A lone histidine sat in the middle of this site, with a leucine and a proline-rich loop on one side and a spread of arginines on the other. It belonged to the target, a DUF4129 domain-containing protein from Deinococcus.

The target sequence: RPALAFVRRRALPPDPALLALHDLSTRLRLPRGPGETPTAYAERAAAHSPQQAPLLRDIARRFNALRYGPQASPEELRQLQALVRQVRRTERT

The starting design, a minibinder with two helices facing the site: MMSLEELEEVLEDLSDHYSDKILELENAGDESEESKREIEKNEAKHYVAASALRRVRALLAAEAAQ

Backbone model:
């Protein structure tokens, strides 16, 4: 049971959940603002891309569950990453 | 000499490439160990490209603030 405290003994790579959120912002070409919560960002993104609003809200919900929920697991992270891969890219300008 | 803007574009393309490869492999539905290893390889490559892209964007933002 104490072993859970040592699951993250790896050298300092960037937080994969935050990278997924950054990848989302890249796909939408819509940067997340300093201090903007994932929920607030998802609502702004949903207004920007209304056809994808349910997916974007699901991504934010899952991100928050990983960060604040009782069950942070590799499977939950993979599910978040898979949802982000489903987001339709906004055209480059 | 490659500019930070050019590097950002290259890294974004690379990140997109690995992300698309992962999606392609997942959609194929192949549950073999070979397919799983290939997904893991592309996940690692995507992680590196995405991390580098985030850092290049931070450098570009710092440059613009001057």
């Amino acid at each position: 049971r104490p072993a859970l405290a040592f699951v993250r003994r790896r050298a300092l790579p960037p937080d994969p959940a935050l990278l997924a959120l950054h990848d989302l912002s890249t796909r939408l070409r819509l940067p997340r603002g300093p201090g903007e919560t994932p929920t607030a960002y998802a609502e702004r993104a949903a207004a920007h891309s209304p056809q994808q609003a349910p997916l974007l809200r699901d991504i934010a919900r899952r991100f928050n569950a990983l960060r604040y929920g009782p069950q942070a697991s590799p499977e939950e992270l993979r599910q978040l990453q898979a949802l982000v891969r489903q987001v339709r890219r906004t055209e480059r300008t | 000499m490659m500019s930070l803007e050019e590097l950002e574009e290259v890294l974004e393309d690379l990140s997109d490439h690995y992300s698309d490869k992962i999606l392609e492999l997942e959609n194929a539905g192949d549950e073999s160990e070979e397919s799983k290893r290939e997904i893991e390889k592309n996940e690692a490559k995507h992680y590196v490209a995405a991390s580098a892209l985030r850092r290049v964007r931070a450098l570009l933002a710092a440059e613009a603030a001057q």

None of these binders was made or assayed, so every structure and outcome is a computed prediction. Each candidate carried mutations in the binder and was compared with the best design so far, the parent sequence.

The first candidate, D to F at position 13 with R to G at position 57, underperformed badly in silico. The binder's D13 had formed a salt bridge with target R92, and its R57 a hydrogen bond with target T26. No reliable pose emerged, perhaps because glycine both removed that bond and loosened the helix.

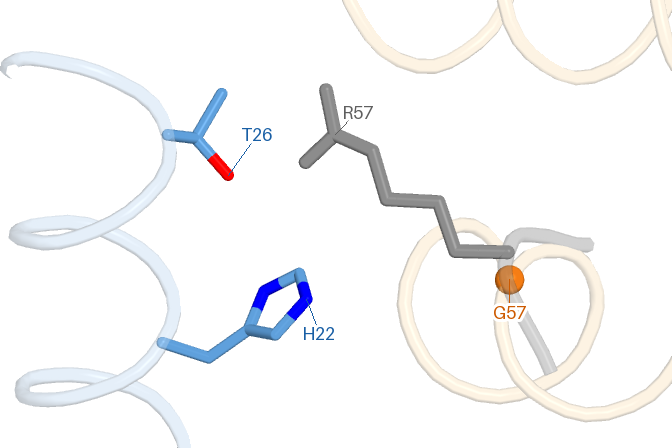
R to G at position 57 near target H22 and T26, with the old side chain gray, the new orange and target residues blue. In every panel, a dashed line is a polar contact in that particular model; some don't hold up in repeat predictions, and the text doesn't count them.

Changing D to S at position 20 and E to D at position 43 was predicted to be very harmful, leaving the binding mode uncertain. Binder D20 had paired with target R89, while E43 had no steady partner, making the lost charge the likelier cause.

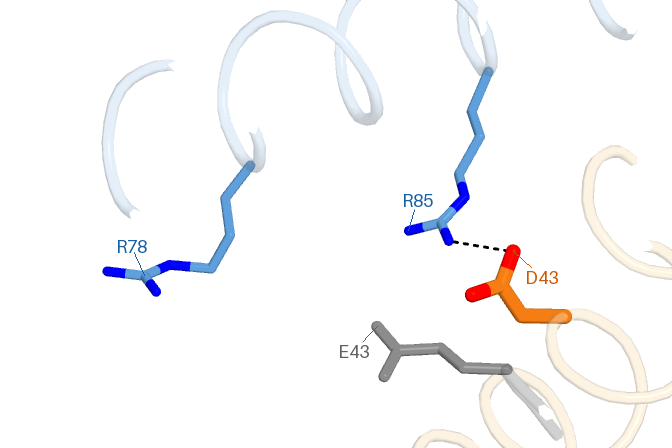
E to D at position 43, with target R78 and R85.

Y to N at position 47, with S to Q at position 51, was expected to reduce affinity sharply. The binder's tyrosine had rested against target P13, P14, P16 and L19, whereas S51 only grazed L19. No dependable complex was modelled; a small, polar asparagine probably could not cover that nonpolar patch.

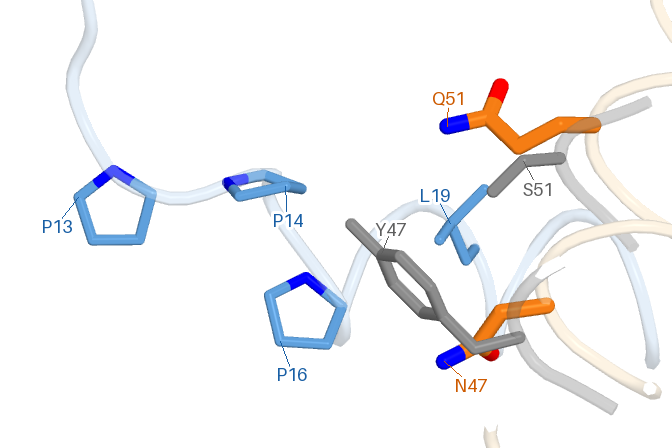
Y to N at position 47 and S to Q at position 51, with target P13, P14, P16 and L19.

The candidate with H to R at position 46 and Y to V at position 47 also underperformed heavily in silico, without a credible pose. Binder H46 had only brushed target D23. Valine was nonpolar but presumably lacked the tyrosine's reach.

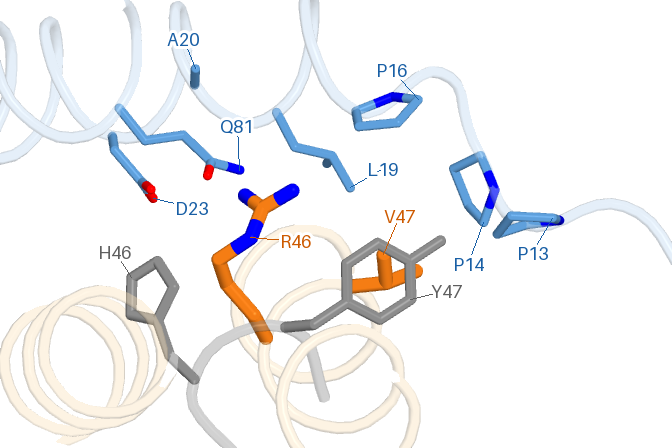
H to R at position 46 and Y to V at position 47, with target residues including P14, L19 and D23.

D to E at position 13 and S to K at position 51 were together predicted to be harmful. The glutamate gave up the salt bridge to target R92, the lysine merely skimmed target P14 and L19, and binder Y47 lost target P13. A positive charge may have suited this nonpolar patch poorly.

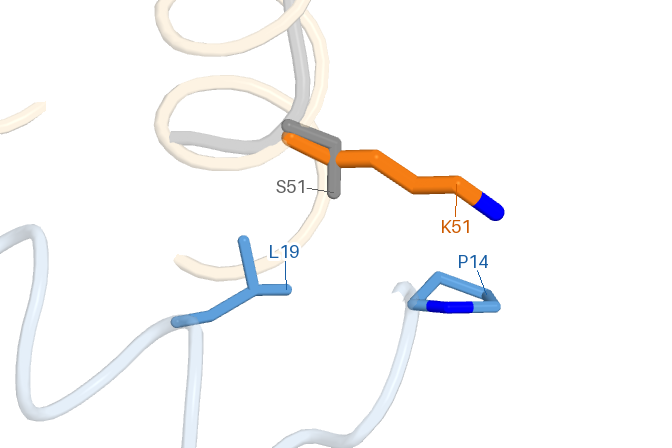
S to K at position 51, with target P14 and L19.

A large reduction in affinity was expected from D to Q at position 13 plus E to Y at position 26. These mutations neutralized the partners of target R92 and R85, which may be why the binder could not be placed with confidence.

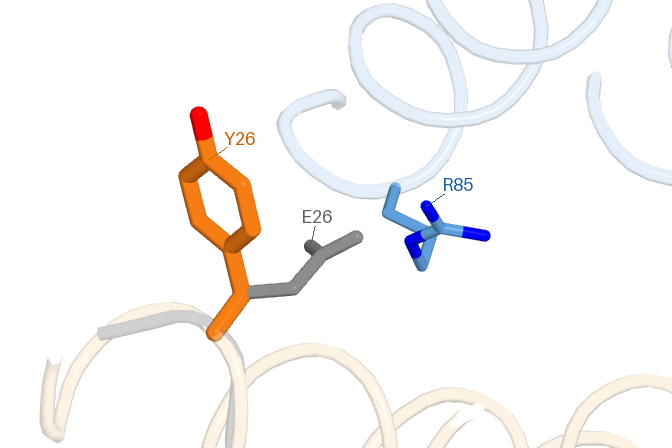
E to Y at position 26, laid onto the earlier pose, with target R85.

With A to V at position 50 and R to Q at position 54, the binder underperformed severely in silico and found no convincing pose. Its A50 had lightly touched target L19 and H22, and its R54 had leaned on H22. Branched valine may have crowded the interface, or glutamine covered the histidine less well.

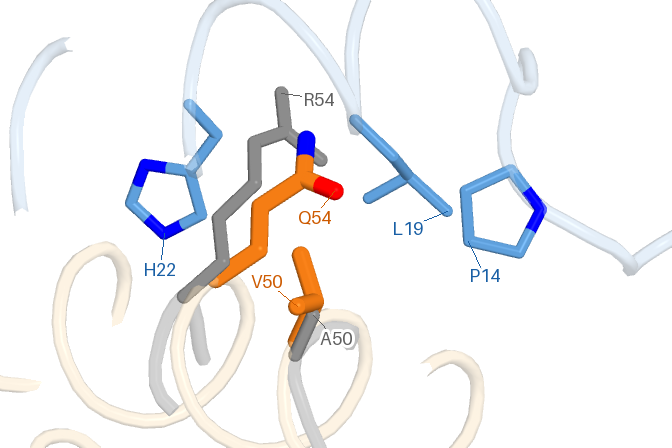
A to V at position 50 and R to Q at position 54, with target P14, L19 and H22.

E to T at position 40 alongside E to L at position 43 was predicted to be strongly harmful, again without a trustworthy pose. Neither glutamate had held a steady contact, so contacts offered no explanation. Losing negative charge near an arginine-rich target was one possibility.

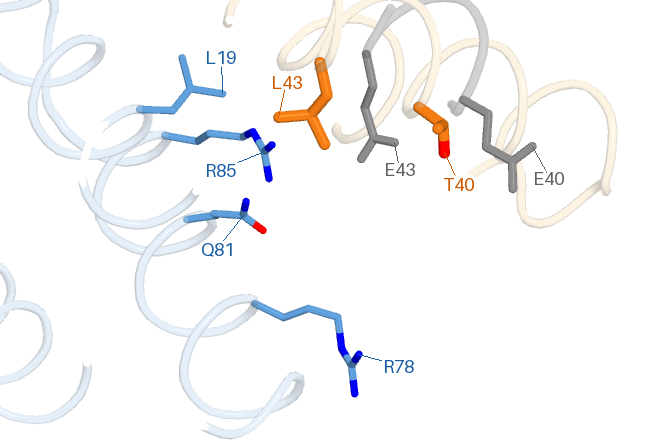
E to T at position 40 and E to L at position 43, with target L19, R78, Q81 and R85.

D to W at position 13 and E to Y at position 40 were predicted to be harmless but brought no clear gain, so the parent sequence stayed. Neither ring engaged the target steadily, and binder Y47 lost target P13. The salt bridge from position 13 to target R92 vanished too, suggesting it was dispensable.

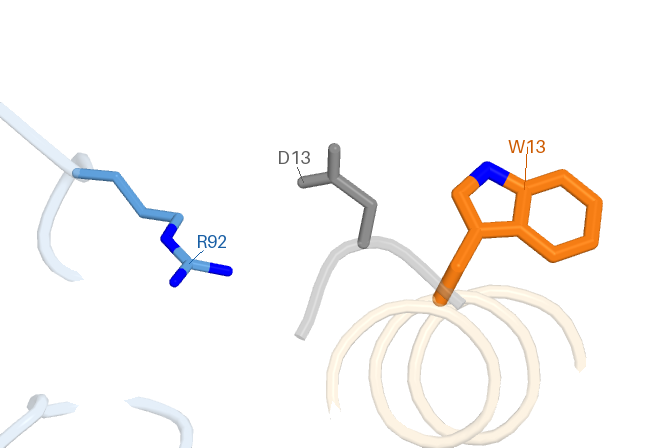
D to W at position 13, with target R92.

The candidate with L to N at position 23 and R to M at position 54 outperformed the parent sequence by a wide margin in silico. Where leucine had hardly met target R85, asparagine lay against it and formed hydrogen bonds, including to its backbone. Methionine, flexible and nonpolar, kept the contact with target H22 and extended to P14 and L19. Binder H46 also gained a hydrogen bond to target D23, and binder S51 settled against target P14. Either mutation could have driven the gain, and both entered the new parent sequence.

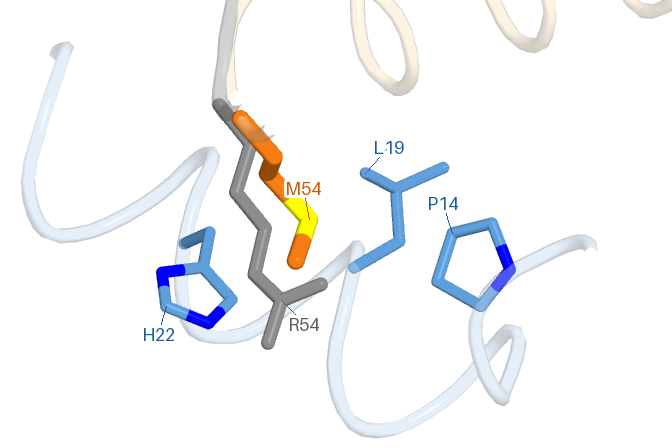
R to M at position 54, with target P14, L19 and H22.

E to Q at position 12 with A to Q at position 50 was expected to reduce affinity greatly. Binder Q12 stayed on target T26 but lost the salt bridges to R29 and R92. Binder Q50 traded contact with target L19 for hydrogen bonds to H22, D23 and T26, while binder R57 lost its own bond to T26. The new bonds apparently could not repay those losses.

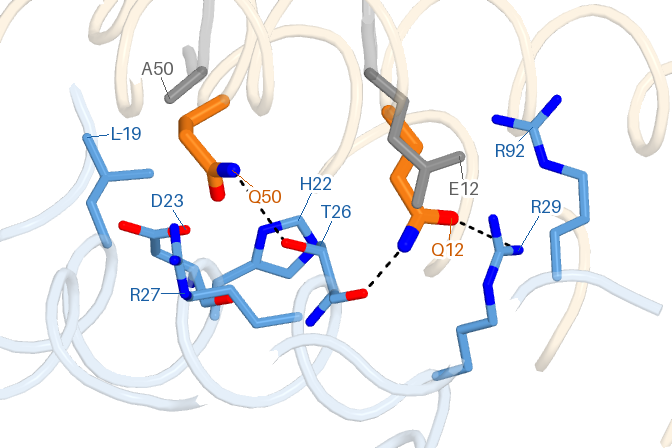
E to Q at position 12 and A to Q at position 50, with target residues including H22, T26, R29 and R92.

Swapping I to A at position 22 and R to P at position 57 was predicted to do major harm, and no firm pose remained. The isoleucine had pressed against target R85, and the arginine had bonded to target T26. Proline probably disrupted the helix as well.

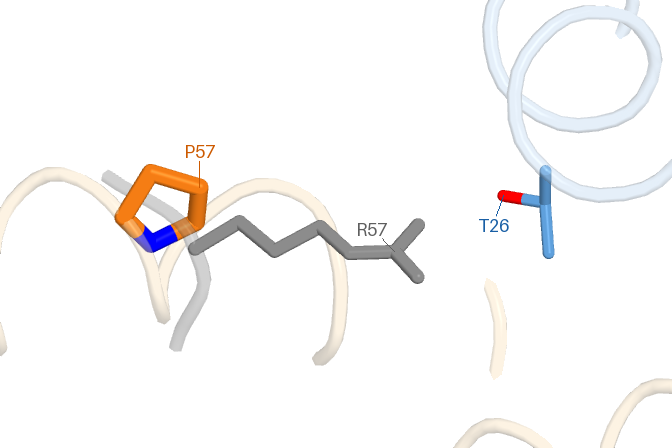
R to P at position 57, laid onto the earlier pose, with target T26.

S to Y at position 15 and Y to M at position 47 underperformed markedly in silico, with the pose unresolved. Binder S15 had sat lightly against target D23, possibly leaving little room for a ring. Methionine could not reproduce the tyrosine's flat face on target P13 and L19, or its hydrogen bond to the P14 backbone.

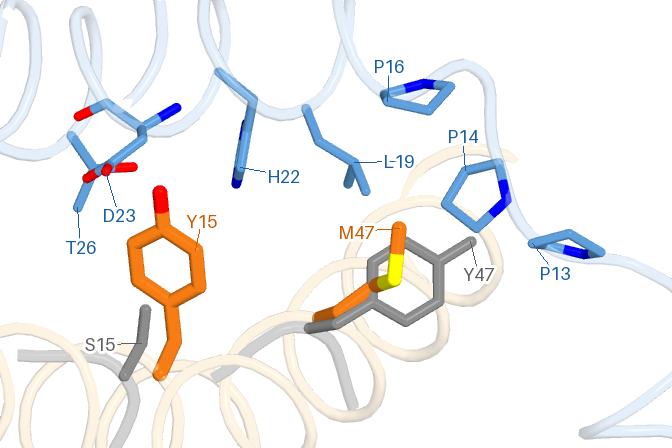
S to Y at position 15 and Y to M at position 47, with target residues including P13, P14, L19 and D23.

Affinity was expected to fall steeply with E to R at position 12 and D to A at position 13. Both acids had paired with target R92, and E12 with R29 too. No reliable pose was found, plausibly because the new arginine faced like charges.

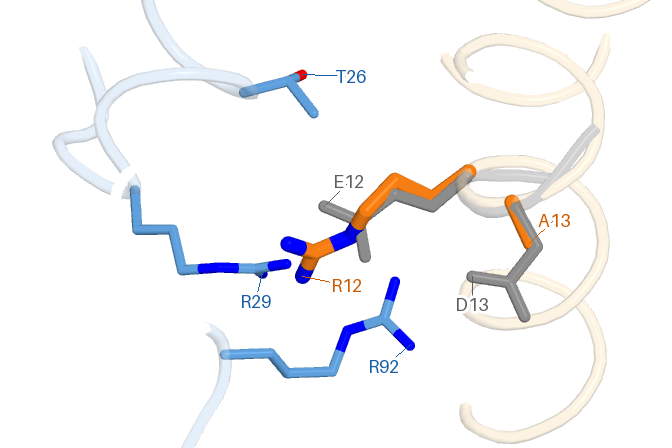
E to R at position 12 and D to A at position 13, laid onto the earlier pose, with target T26, R29 and R92.

I to M at position 22, combined with Y to R at position 47, was predicted to be highly harmful. Methionine preserved the contact with target R85, but arginine abandoned target P13 and P14 and scarcely reached L19. The missing tyrosine was therefore the stronger suspect.

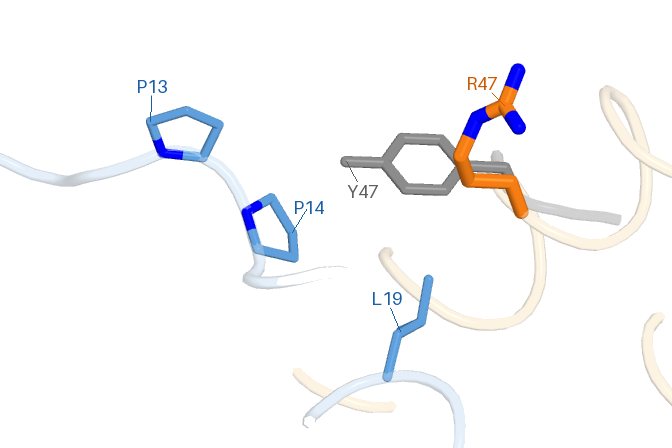
Y to R at position 47, with target P13, P14 and L19.

D to E at position 13 and D to L at position 16 were expected to enhance affinity. Binder E13 held no steady contact. Leucine surrendered a salt bridge and a backbone hydrogen bond with target R89, but nestled among target T26, R27 and R89, probably exploiting the nonpolar stems of the arginines. Binder D20 gained a salt bridge to target R27, binder S19 met target R85, and binder R57 bonded to target H22, although binder N23 and Y47 lost their bonds to the target backbone. Both mutations passed into the parent sequence.

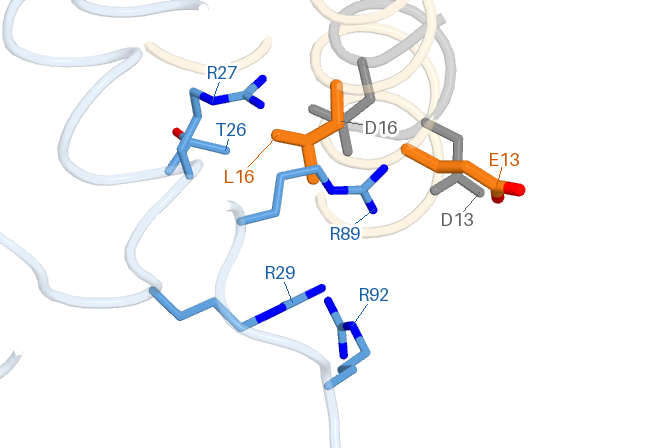
D to E at position 13 and D to L at position 16, with target T26, R27, R29, R89 and R92.

The pairing of N to Y at position 23 and H to K at position 46 underperformed substantially in silico. Tyrosine spread from target R85 onto R78 and Q81, and lysine replaced the hydrogen bond to target D23 with a salt bridge. However, the pose shifted, breaking the links from binder E12 to target R92 and from binder S19 to target R27. The larger ring may have displaced the helix.

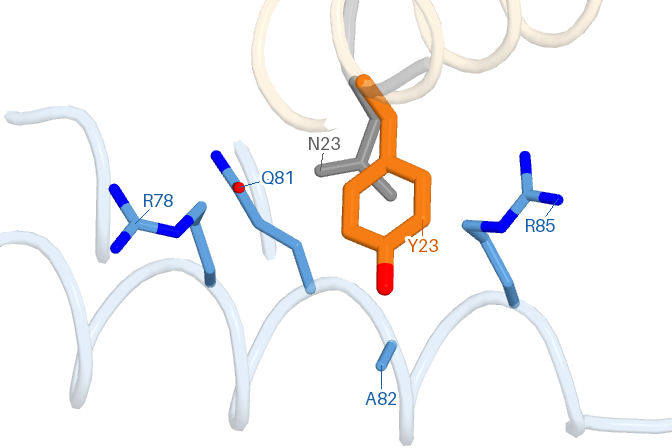
N to Y at position 23, with the old binder laid onto the new pose, near target R78, Q81, A82 and R85.

N to W at position 23 with A to H at position 50 was predicted to be severely harmful. Tryptophan touched target R85 and Q86, and histidine left target L19 to bond with H22 and D23. Meanwhile binder H46, S51 and R57 lost interactions with target D23, P14 and H22, respectively. The added bulk seemingly unsettled its neighbours.

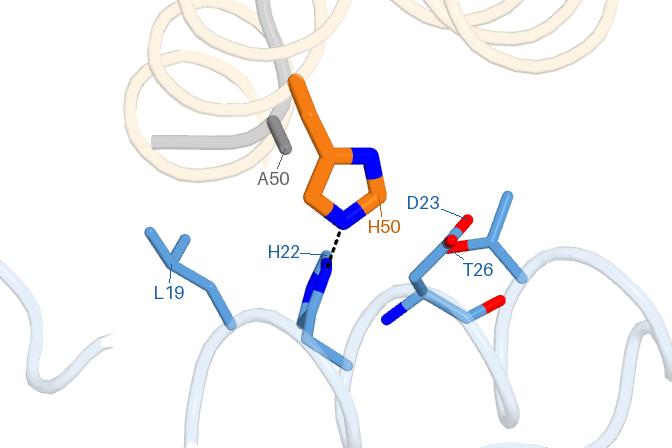
A to H at position 50, with target L19, H22, D23 and T26.

The best design overall thus carried E13, L16, N23 and M54, and it far outperformed the start in silico, with a confidently modelled interface.

Its sequence: MMSLEELEEVLEELSLHYSDKINELENAGDESEESKREIEKNEAKHYVAASALMRVRALLAAEAAQ

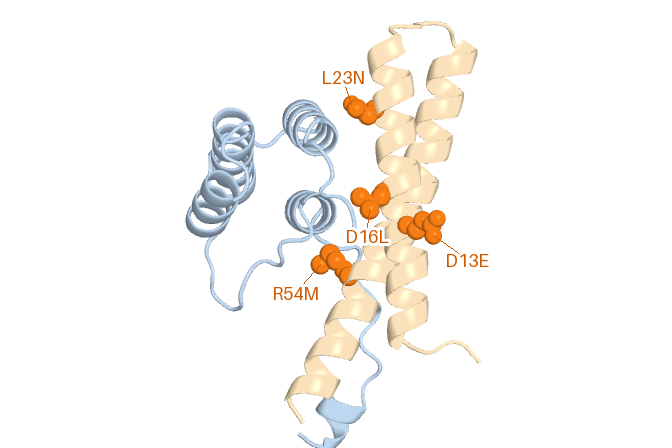
The final complex, with the target pale blue, the binder pale orange and the side chains that differ from the start as orange spheres.

Because mutations came in pairs, single-position lessons remained inferences. On the binder's first helix, the predictions favored acids at positions 12, 20 and 26, facing target R29, R92, R27, R89 and R85. Between those charges, they favored leucine at 16 against target T26 and the arginine stems, and a nonpolar residue at 22 with a compact, polar asparagine at 23 against target R85. Position 13 needed no steady contact.

On the second helix, they favored tyrosine at 47, a small alanine at 50 and methionine at 54 around target L19 and the proline loop, with histidine at 46 bonding to target D23 and arginine at 57 to target H22 and T26. They disfavored stripping away the key acids, replacing that tyrosine, adding bulk at 23 or 50, and putting helix breakers at 57.